# Fitting a nanobody to the acidic loops of a DUF4144 protein

Acidic side chains are comfortable in water, and a binder that covers them must replace the hydrogen bonds they give up. This site on a DUF4144 family protein from Aliamphritea sets acidic loop residues among aromatic rings and small helical side chains, so a binder has to reconcile polar and nonpolar surfaces at close quarters.

Target sequence: MMTDIRWPVLLQYEGDPELTVIRSQEEWRTEYVQHYFAAQDRLIDSAGQCFLLQQRISGQIMPHAAGVRLSLNELNDILRAHFAAAGHCCVAKMLVASVAEAVQAVEAAG

Starting nanobody sequence: QVQLQESGGGLVQAGGSLRLSCAASERTFSDYSMGWFRQGPGKEREFAAAINGLGDTTYYADSVKGRFTISRDNDKNTVYLQMNSLKPDDTAVYYCAAKRTFPGSVRKVINSPDYWGQGTQVTVSS

Co-folded model of the target and the binder:
Amino acid sequence: MMTDIRWPVLLQYEGDPELTVIRSQEEWRTEYVQHYFAAQDRLIDSAGQCFLLQQRISGQIMPHAAGVRLSLNELNDILRAHFAAAGHCCVAKMLVASVAEAVQAVEAAG
Amino acid sequence: QVQLQESGGGLVQAGGSLRLSCAASERTFSDYSMGWFRQGPGKEREFAAAINGLGDTTYYADSVKGRFTISRDNDKNTVYLQMNSLKPDDTAVYYCAAKRTFPGSVRKVINSPDYWGQGTQVTVSS
Repeated sequence: MMTDIRWPVLLQYEGDPELTVIRSQEEWRTEYVQHYFAAQDRLIDSAGQCFLLQQRISGQIMPHAAGVRLSLNELNDILRAHFAAAGHCCVAKMLVASVAEAVQAVEAAG
Repeated sequence: QVQLQESGGGLVQAGGSLRLSCAASERTFSDYSMGWFRQGPGKEREFAAAINGLGDTTYYADSVKGRFTISRDNDKNTVYLQMNSLKPDDTAVYYCAAKRTFPGSVRKVINSPDYWGQGTQVTVSS
């Protein structure tokens, strides 16, 4: 289950354009396993695989595969929404080729 | 530093209403998503309601949806929680919380608030 996730990942809250980077399984275990997540909140791993956050094991959130892989177009739409919400101009020209590039862009912006 | 001060708690009969306020000591209050949390006797603190910095997007826990309304007045640096149809299970210390976020963001304050108030007690009697 956790060994199937390719780190780093993006955390996307349903209805919220602000993305969060989670760099490693250790960070996930330390900071996020007790958090509140809604039904459509998800992790997007470095291979573009989506994981939902509704399953608990021993009181801790265990990401489980949603059976969905993001296309590159979908990834860039999500990234553009993130930067538009941050107040960046010219987001329509933003393009990344991978989730790894998206992670770098999100981290560089702060 | 953001200082948060809750007020408006008290004793109320089941089925009644109560309005909580939280005053913030921050000039850039609209940069902050705000949330209300509560901790009932013997329970862990839990999320109740959140509102983004603009005040146009809200998010509620299922247990309070339809009964509680979060709002804000950025001119007064104040966030409110209107609590209607109160039940004994709503008895808790209610905490105001804040996080500096993107203007449209509402969800990050739910899991990782940066600032907390001291809390105000709400007691709902049957």

The structures, and every gain, loss or lack of change described here, are computational estimates rather than measurements. Numbering is sequential along each chain, not by an antibody scheme. The binder residues discussed are 54 and 59 in CDR2 and 101 to 112 in CDR3; all other numbers belong to the target. Each variant is made from, and compared with, the best design so far.

## CDR3 along the acidic loop

The first variant is L54I/K108Y. Binder Leu54 has no stable contact with the target, while Lys108 lies against target Glu18 and forms a salt bridge with it. The pair is predicted to be beneficial and is carried forward. Ile54 also makes no lasting contact, but Tyr108 packs against Tyr13, Asp16, Glu18 and Thr20 and hydrogen bonds to the backbone of Glu18 and Thr20. A broad ring with a polar tip plausibly repays the lost salt bridge, although its effect is not separated from that of L54I.

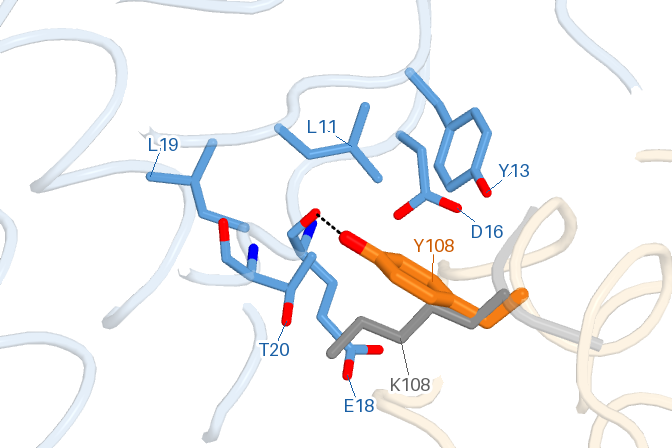
K108Y near target Tyr13, Asp16, Glu18 and Thr20, with the old side chain gray, the new one orange and target residues blue. Dashes in these pictures mark polar contacts in a single prediction; the text follows the consensus of the predictions, so the two can differ.

In G104I/S112T, Gly104 only grazes target Pro17, and Ser112 has no consistent partner. This variant is superior by the score, so both substitutions stay. Ile104 rests on Pro17 and Ala85, Thr112 brushes His35, and Tyr108 loses its packing against Asp16. Covering a small nonpolar patch may help, but either substitution could contribute.

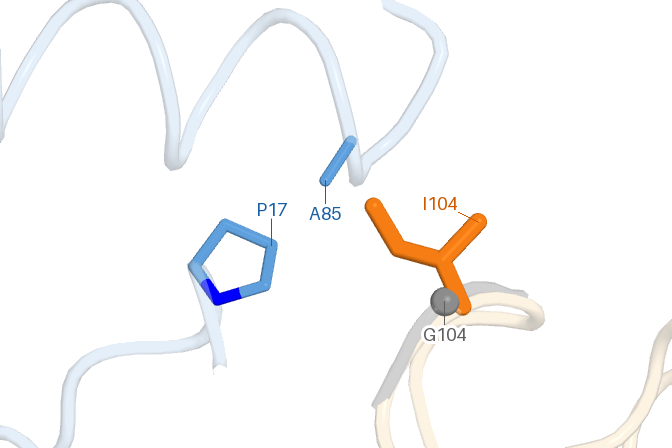
G104I beside target Pro17 and Ala85.

I104L/N111D alters that Pro17 and Ala85 contact together with Asn111, which packs against target His35 and Tyr36 and hydrogen bonds to Tyr13 and the Tyr36 backbone. The prediction is strongly deleterious, and no reliable binding pose emerges. Aspartate lacks asparagine's hydrogen bond donor and brings negative charge to an acidic site, a likely problem, though leucine's different branching may also matter.

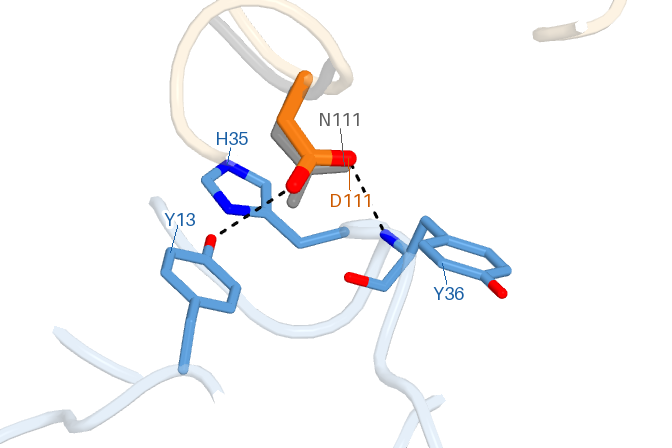
N111D with target Tyr13, His35 and Tyr36.

## The aromatic positions and their neighbors

F102W/Y108L changes two rings. Phe102 packs against target Glu18 and the helical residues His82, Ala85 and Ala86, and its backbone hydrogen bonds to Glu18. Tyr108 now covers Tyr13, Glu18 and Thr20, bonding to Thr20 and the Glu18 backbone. By the score, the variant is far inferior. Trp102 keeps the same partners, whereas Leu108 touches only Tyr13 and Glu18 and makes no hydrogen bonds. This points toward position 108, without ruling out a cost from tryptophan's bulk.

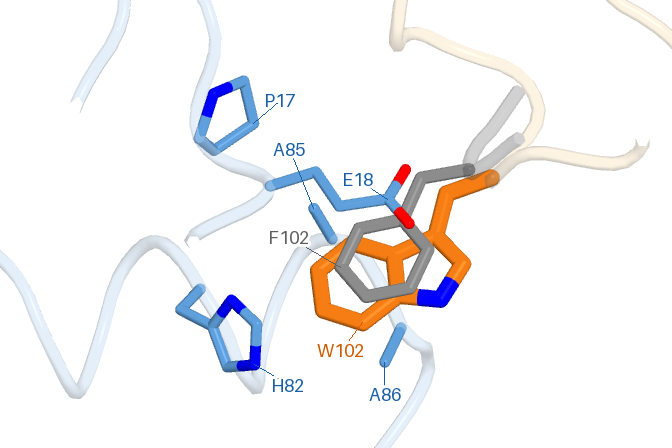
F102W among target Glu18, His82, Ala85 and Ala86.

Y59V/F102L replaces Tyr59, which packs against and hydrogen bonds to target Tyr36, along with the ring on the helix. The result is inferior by the score. Val59 has no lasting contact, and Leu102 keeps its other partners but loses His82. The bond from Tyr108 to Thr20 and the packing of Ile110 against Tyr36 also disappear. Both new side chains seem too small to do the work of the rings.

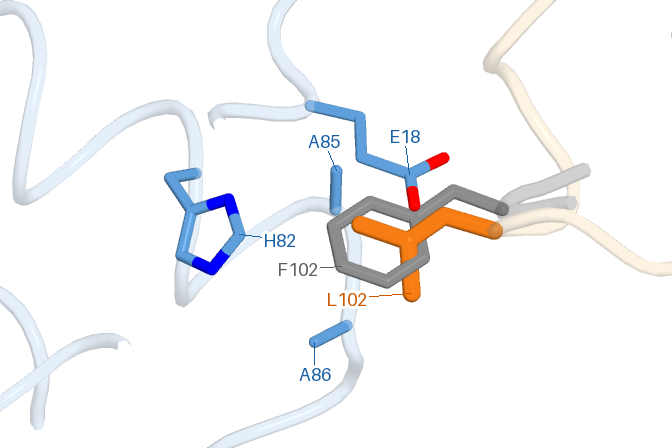
F102L facing target Glu18, His82, Ala85 and Ala86.

F102N/Y108W puts an amide in place of the helix-facing ring and enlarges the ring over Tyr13, Glu18 and Thr20. These substitutions are predicted to be highly deleterious, leaving the pose uncertain. Asparagine is probably a poor partner for the helical alanines, and tryptophan cannot reproduce tyrosine's hydroxyl.

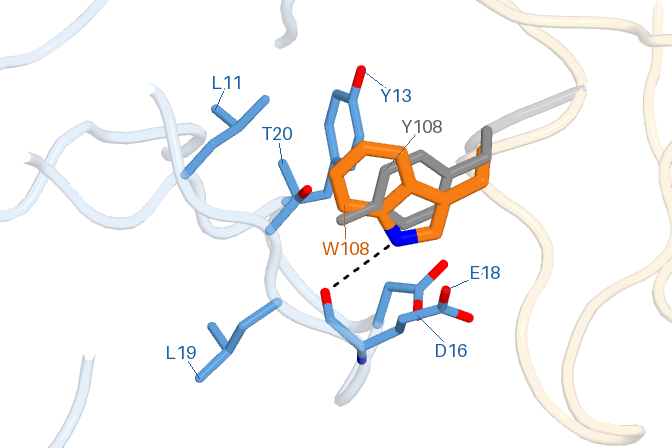
Y108W near target Tyr13, Asp16, Glu18 and Thr20.

## Polar contacts and the turn at position 104

R107I/N111F involves Arg107, which packs against target Tyr13, forms a salt bridge with Asp41 and bonds through its backbone to Asp16. It also replaces Asn111, the partner of Tyr13, His35 and Tyr36. The variant is much inferior by the score and cannot be placed with confidence. Neither new side chain can form a salt bridge or hydrogen bond, which likely leaves polar target groups unsatisfied.

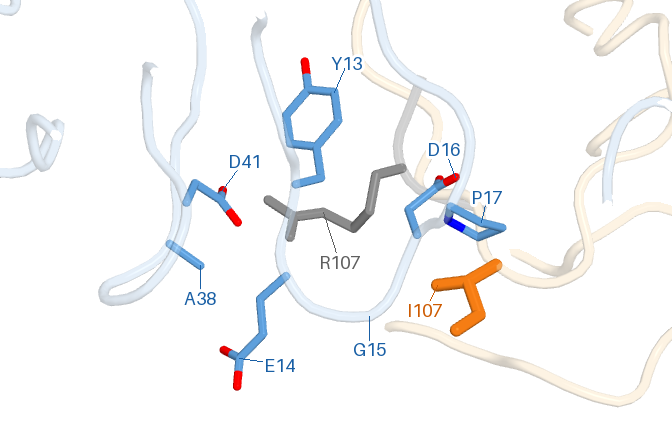
R107I, laid onto the earlier design's pose, near target Tyr13, Asp16 and Asp41.

I104T on its own changes the side chain resting on target Pro17 and Ala85. It is predicted to be beneficial, and this variant becomes the best design so far. Thr104 touches both residues only lightly, so the contacts do not explain the gain. Perhaps threonine retains a useful β-branched shape while tolerating exposure to water better than isoleucine.

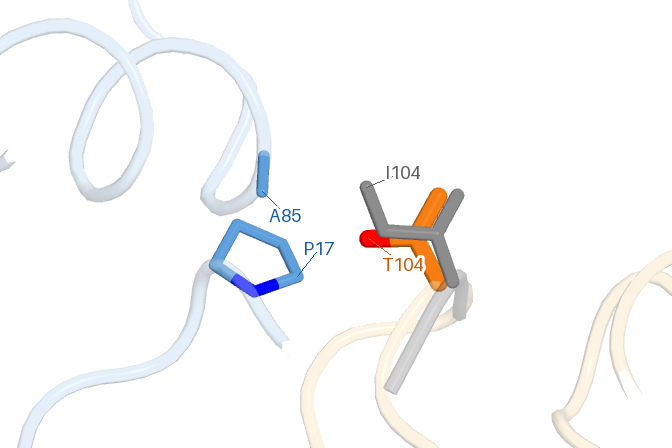
I104T next to target Pro17 and Ala85.

In S105G/I110E, Ser105 hydrogen bonds to target Asp16 and Glu18 and packs against the latter, while Ile110 by now only skims Tyr36. A strongly deleterious effect is predicted, with no dependable pose. Glycine removes a hydroxyl suited to the carboxylates and may loosen the loop, while glutamate adds a charge that the site may repel.

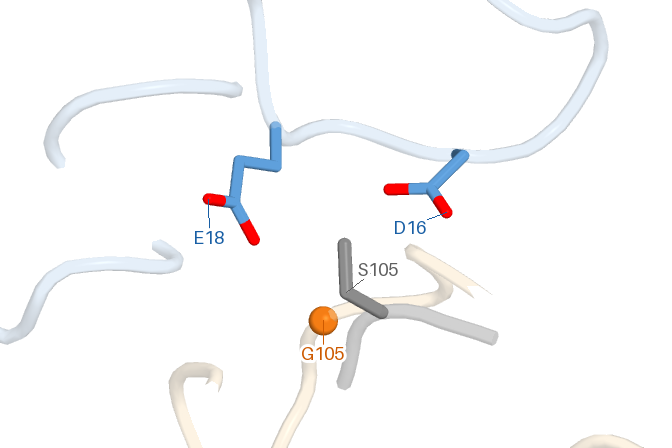
S105G, overlaid on the earlier design's pose, with target Asp16 and Glu18.

## The helix contact and the Tyr36 side

F102L now appears alone, replacing the ring that meets target Glu18, His82, Ala85 and Ala86. The score places it as inferior. Leucine preserves the backbone hydrogen bond and the other packing but again misses His82. With no second substitution involved, this suggests that hydrophobicity alone is not enough and that the ring's reach toward the histidine matters.

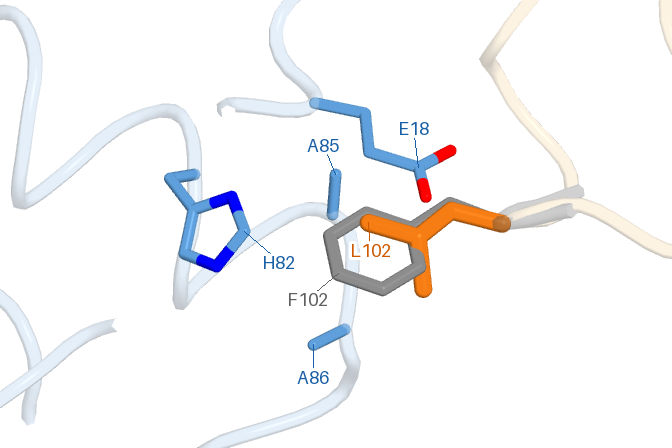
F102L against target Glu18, His82, Ala85 and Ala86.

F102I/R107L changes the same ring and the arginine that packs against Tyr13 and Asp16 and pairs with Asp41. This combination is far inferior by the score, and its pose is unresolved. Losing the salt bridge may compound a poorer fit at the helix.

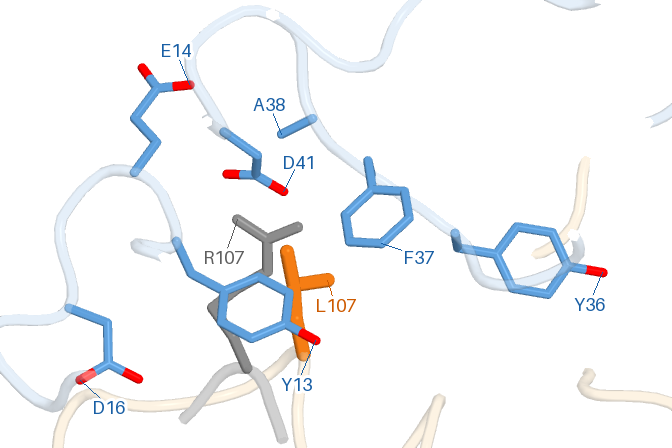
R107L near target Tyr13, Asp16 and Asp41.

F102D/N111E introduces carboxylates at the helix contact and at the amide that bonds to Tyr13 and Tyr36. The predicted effect is severely deleterious, and no credible pose is found. Asp102 would sit near target Glu18 and nonpolar alanines, while Glu111 could not act as a donor, so both are plausible mismatches.

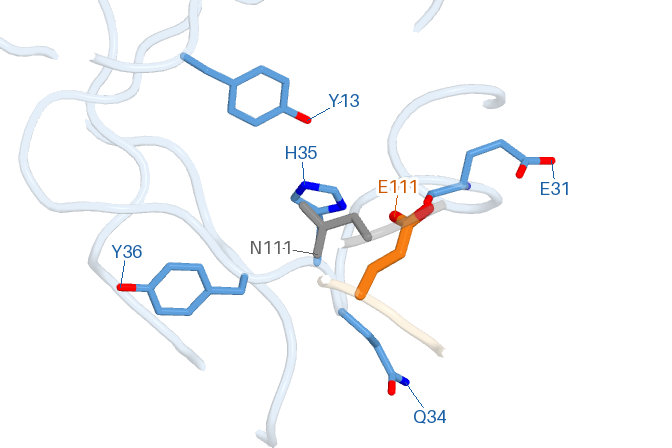
N111E beside target Tyr13, His35 and Tyr36.

Y59A trims the CDR2 tyrosine that packs against and bonds to target Tyr36. By itself, it is predicted to be deleterious. Ala59 makes no stable contact, and Ser105 stops packing against Glu18. Tyr59 therefore appears to give real support from outside CDR3, though its ring and hydroxyl are not tested separately.

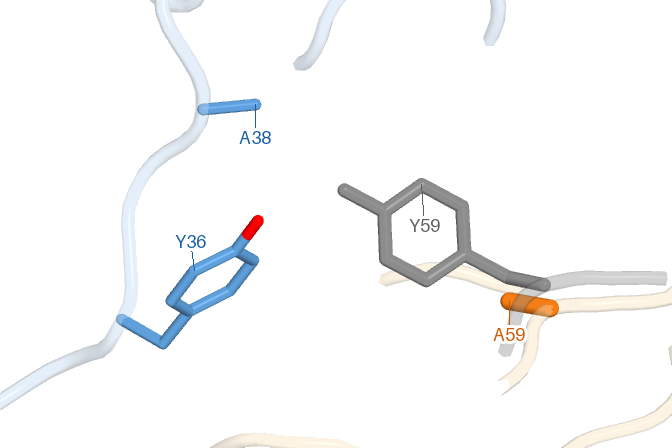
Y59A with target Tyr36 and Ala38.

F102S/N111Y shrinks the residue on the helix and enlarges the one against Tyr13, His35 and Tyr36. The variant proves much inferior by the score, with no trustworthy placement. Serine would leave the helix patch largely uncovered, and tyrosine may be too bulky for the space that asparagine occupies.

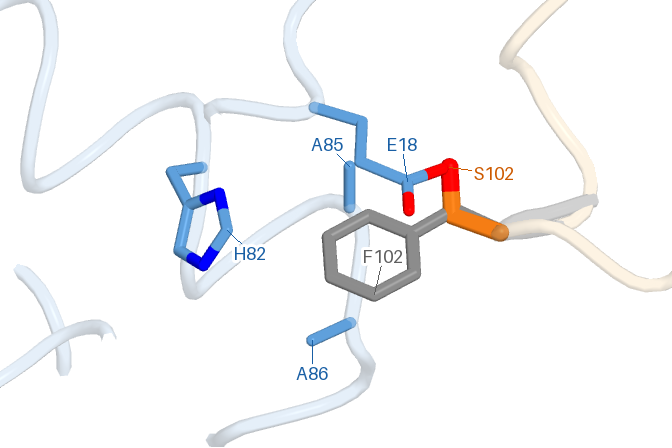
F102S, superposed on the earlier design's pose, near target Glu18, His82, Ala85 and Ala86.

## Loop shape and the surface around Thr20

T104P/Y108F replaces the threonine lightly touching Pro17 and Ala85 and removes the hydroxyl from the tyrosine that bonds to Thr20 and the Glu18 backbone. Together they are predicted to be strongly deleterious, and the pose becomes unreliable. The missing hydroxyl is a reasonable suspect, but proline could equally distort CDR3.

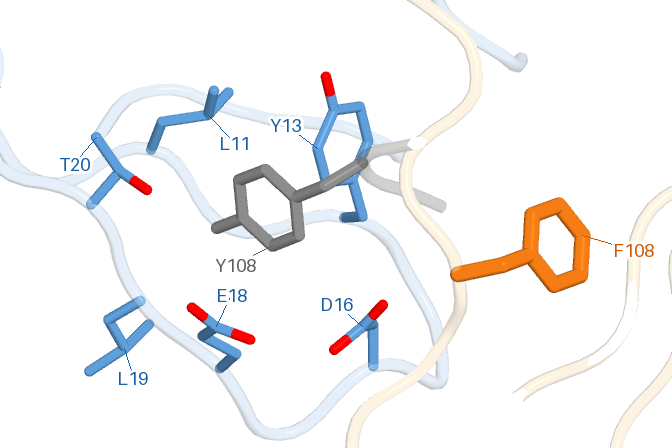
Y108F, laid onto the earlier design's pose, with target Tyr13, Glu18 and Thr20.

In T101N/S105Y, Thr101 makes only glancing contact with target Glu18, while Ser105 bonds to both Asp16 and Glu18. The score finds this variant far inferior, and no convincing pose results. Tyrosine carries its hydroxyl much farther out than serine and probably crowds the acidic loop, though the role of Asn101 is unknown.

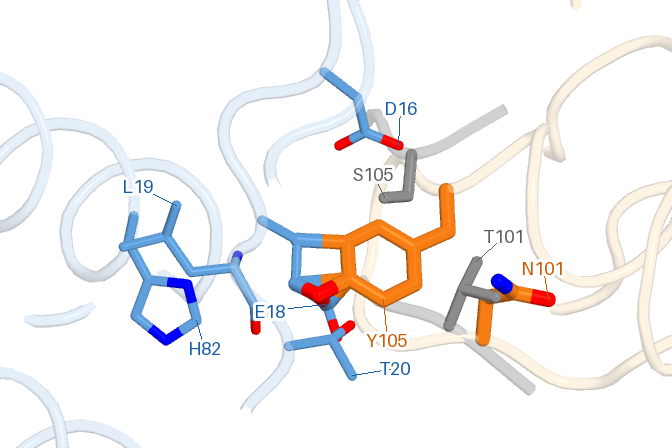
T101N/S105Y near target Asp16, Glu18, Thr20 and His82.

F102I/V106P changes the helix-facing ring and Val106, whose backbone hydrogen bonds to target Asp16. It is inferior by the score. Ile102 loses His82, as leucine does. Pro106 packs against Asp16 but has no backbone NH to donate, and the bond is gone. Tyr108 gains packing against Asp16, while Ser105 loses it against Glu18. Since Ile102 is compatible with a pose here, the larger setback with F102I/R107L probably owes much to the missing arginine.

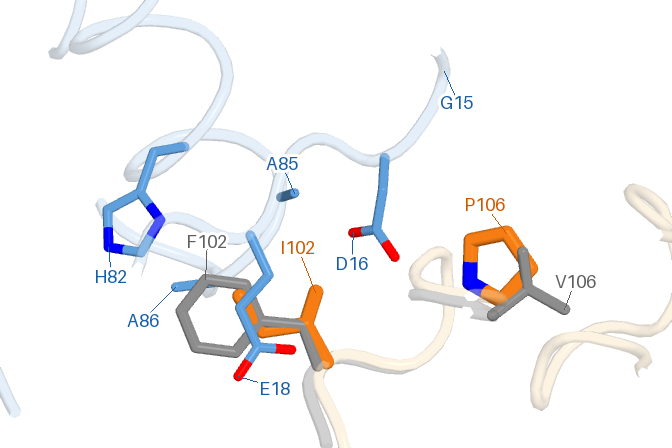
F102I/V106P with target Asp16, Glu18, His82, Ala85 and Ala86.

Y108S/N111D alters both the ring over Glu18 and Thr20 and the amide bonded to Tyr36, each of which also touches target Tyr13. The prediction is highly deleterious, with no well-defined pose. Serine's hydroxyl probably cannot reach as far as tyrosine's, and aspartate again removes a donor.

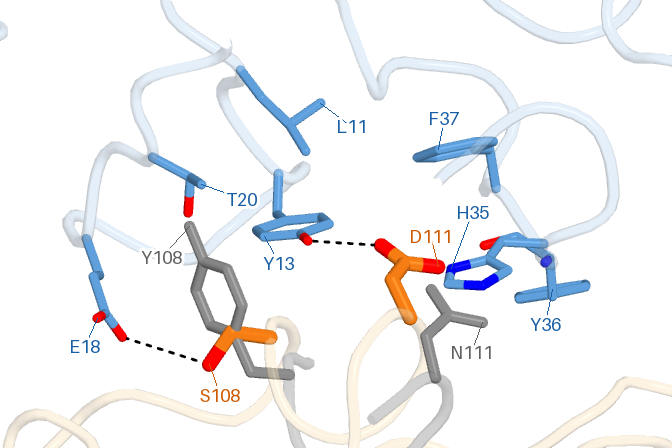
Y108S/N111D among target Tyr13, Glu18, Thr20, His35 and Tyr36.

Y59V/Y108N replaces the tyrosine against Tyr36 and the one spanning Tyr13, Glu18 and Thr20. This variant is far inferior by the score. Val59 loses its partner, and Asn108 keeps the Tyr13 packing and Thr20 bond but lets go of Glu18. Val106 no longer bonds to Asp16, and Asn111 no longer packs against Tyr36. Arg107 gains a bond to the Tyr36 backbone, the Asn111 backbone bonds to His35, and Thr112 packs against target Tyr32. These new contacts apparently cannot make up for the two rings.

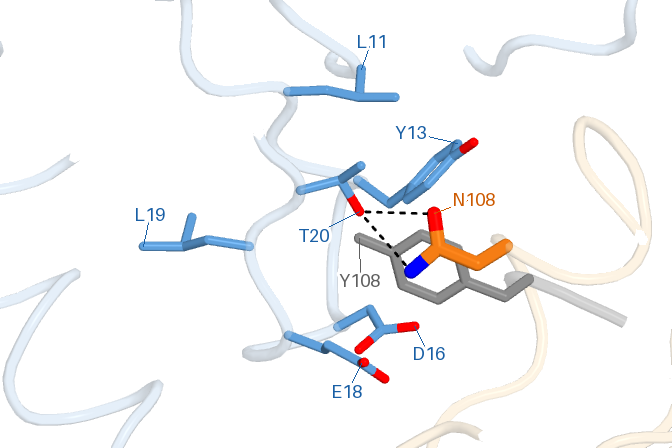
Y108N near target Tyr13, Asp16, Glu18 and Thr20.

## What the target wants from a binder

The overall best design carries L54I/G104T/K108Y/S112T relative to the start. It is far superior to the starting nanobody by the score, and its interface is predicted with confidence.

Final sequence: QVQLQESGGGLVQAGGSLRLSCAASERTFSDYSMGWFRQGPGKEREFAAAINGIGDTTYYADSVKGRFTISRDNDKNTVYLQMNSLKPDDTAVYYCAAKRTFPTSVRYVINTPDYWGQGTQVTVSS

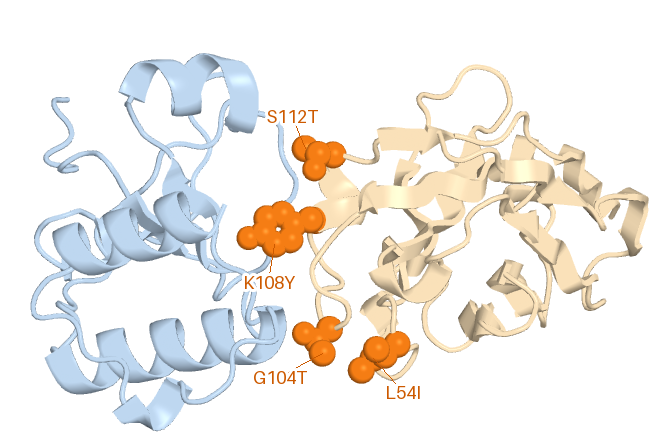
The whole final complex, with the target pale blue, the binder pale orange and the side chains that differ from the start as orange spheres.

The predictions favor three aromatic binder residues: Phe102 reaching His82 on the target helix, Tyr108 spanning Tyr13, Glu18 and Thr20, and Tyr59 against Tyr36. Around them, they favor precisely placed polar groups. These are a small hydroxyl at 105 for Asp16 and Glu18, a free backbone NH at 106 for Asp16, arginine at 107 for Asp41, and a neutral amide at 111 for Tyr13 and Tyr36. Threonine is preferred to isoleucine at 104, while Ile54 and Thr112 are carried along without separate evidence of benefit.

The predictions disfavor shrinking the rings, adding acidic side chains, putting proline into this stretch of CDR3, and replacing its polar contacts with hydrophobic or bulky groups. Single substitutions support the cases for Tyr59, Phe102 and Thr104. The other preferences are inferred from paired substitutions and are less certain.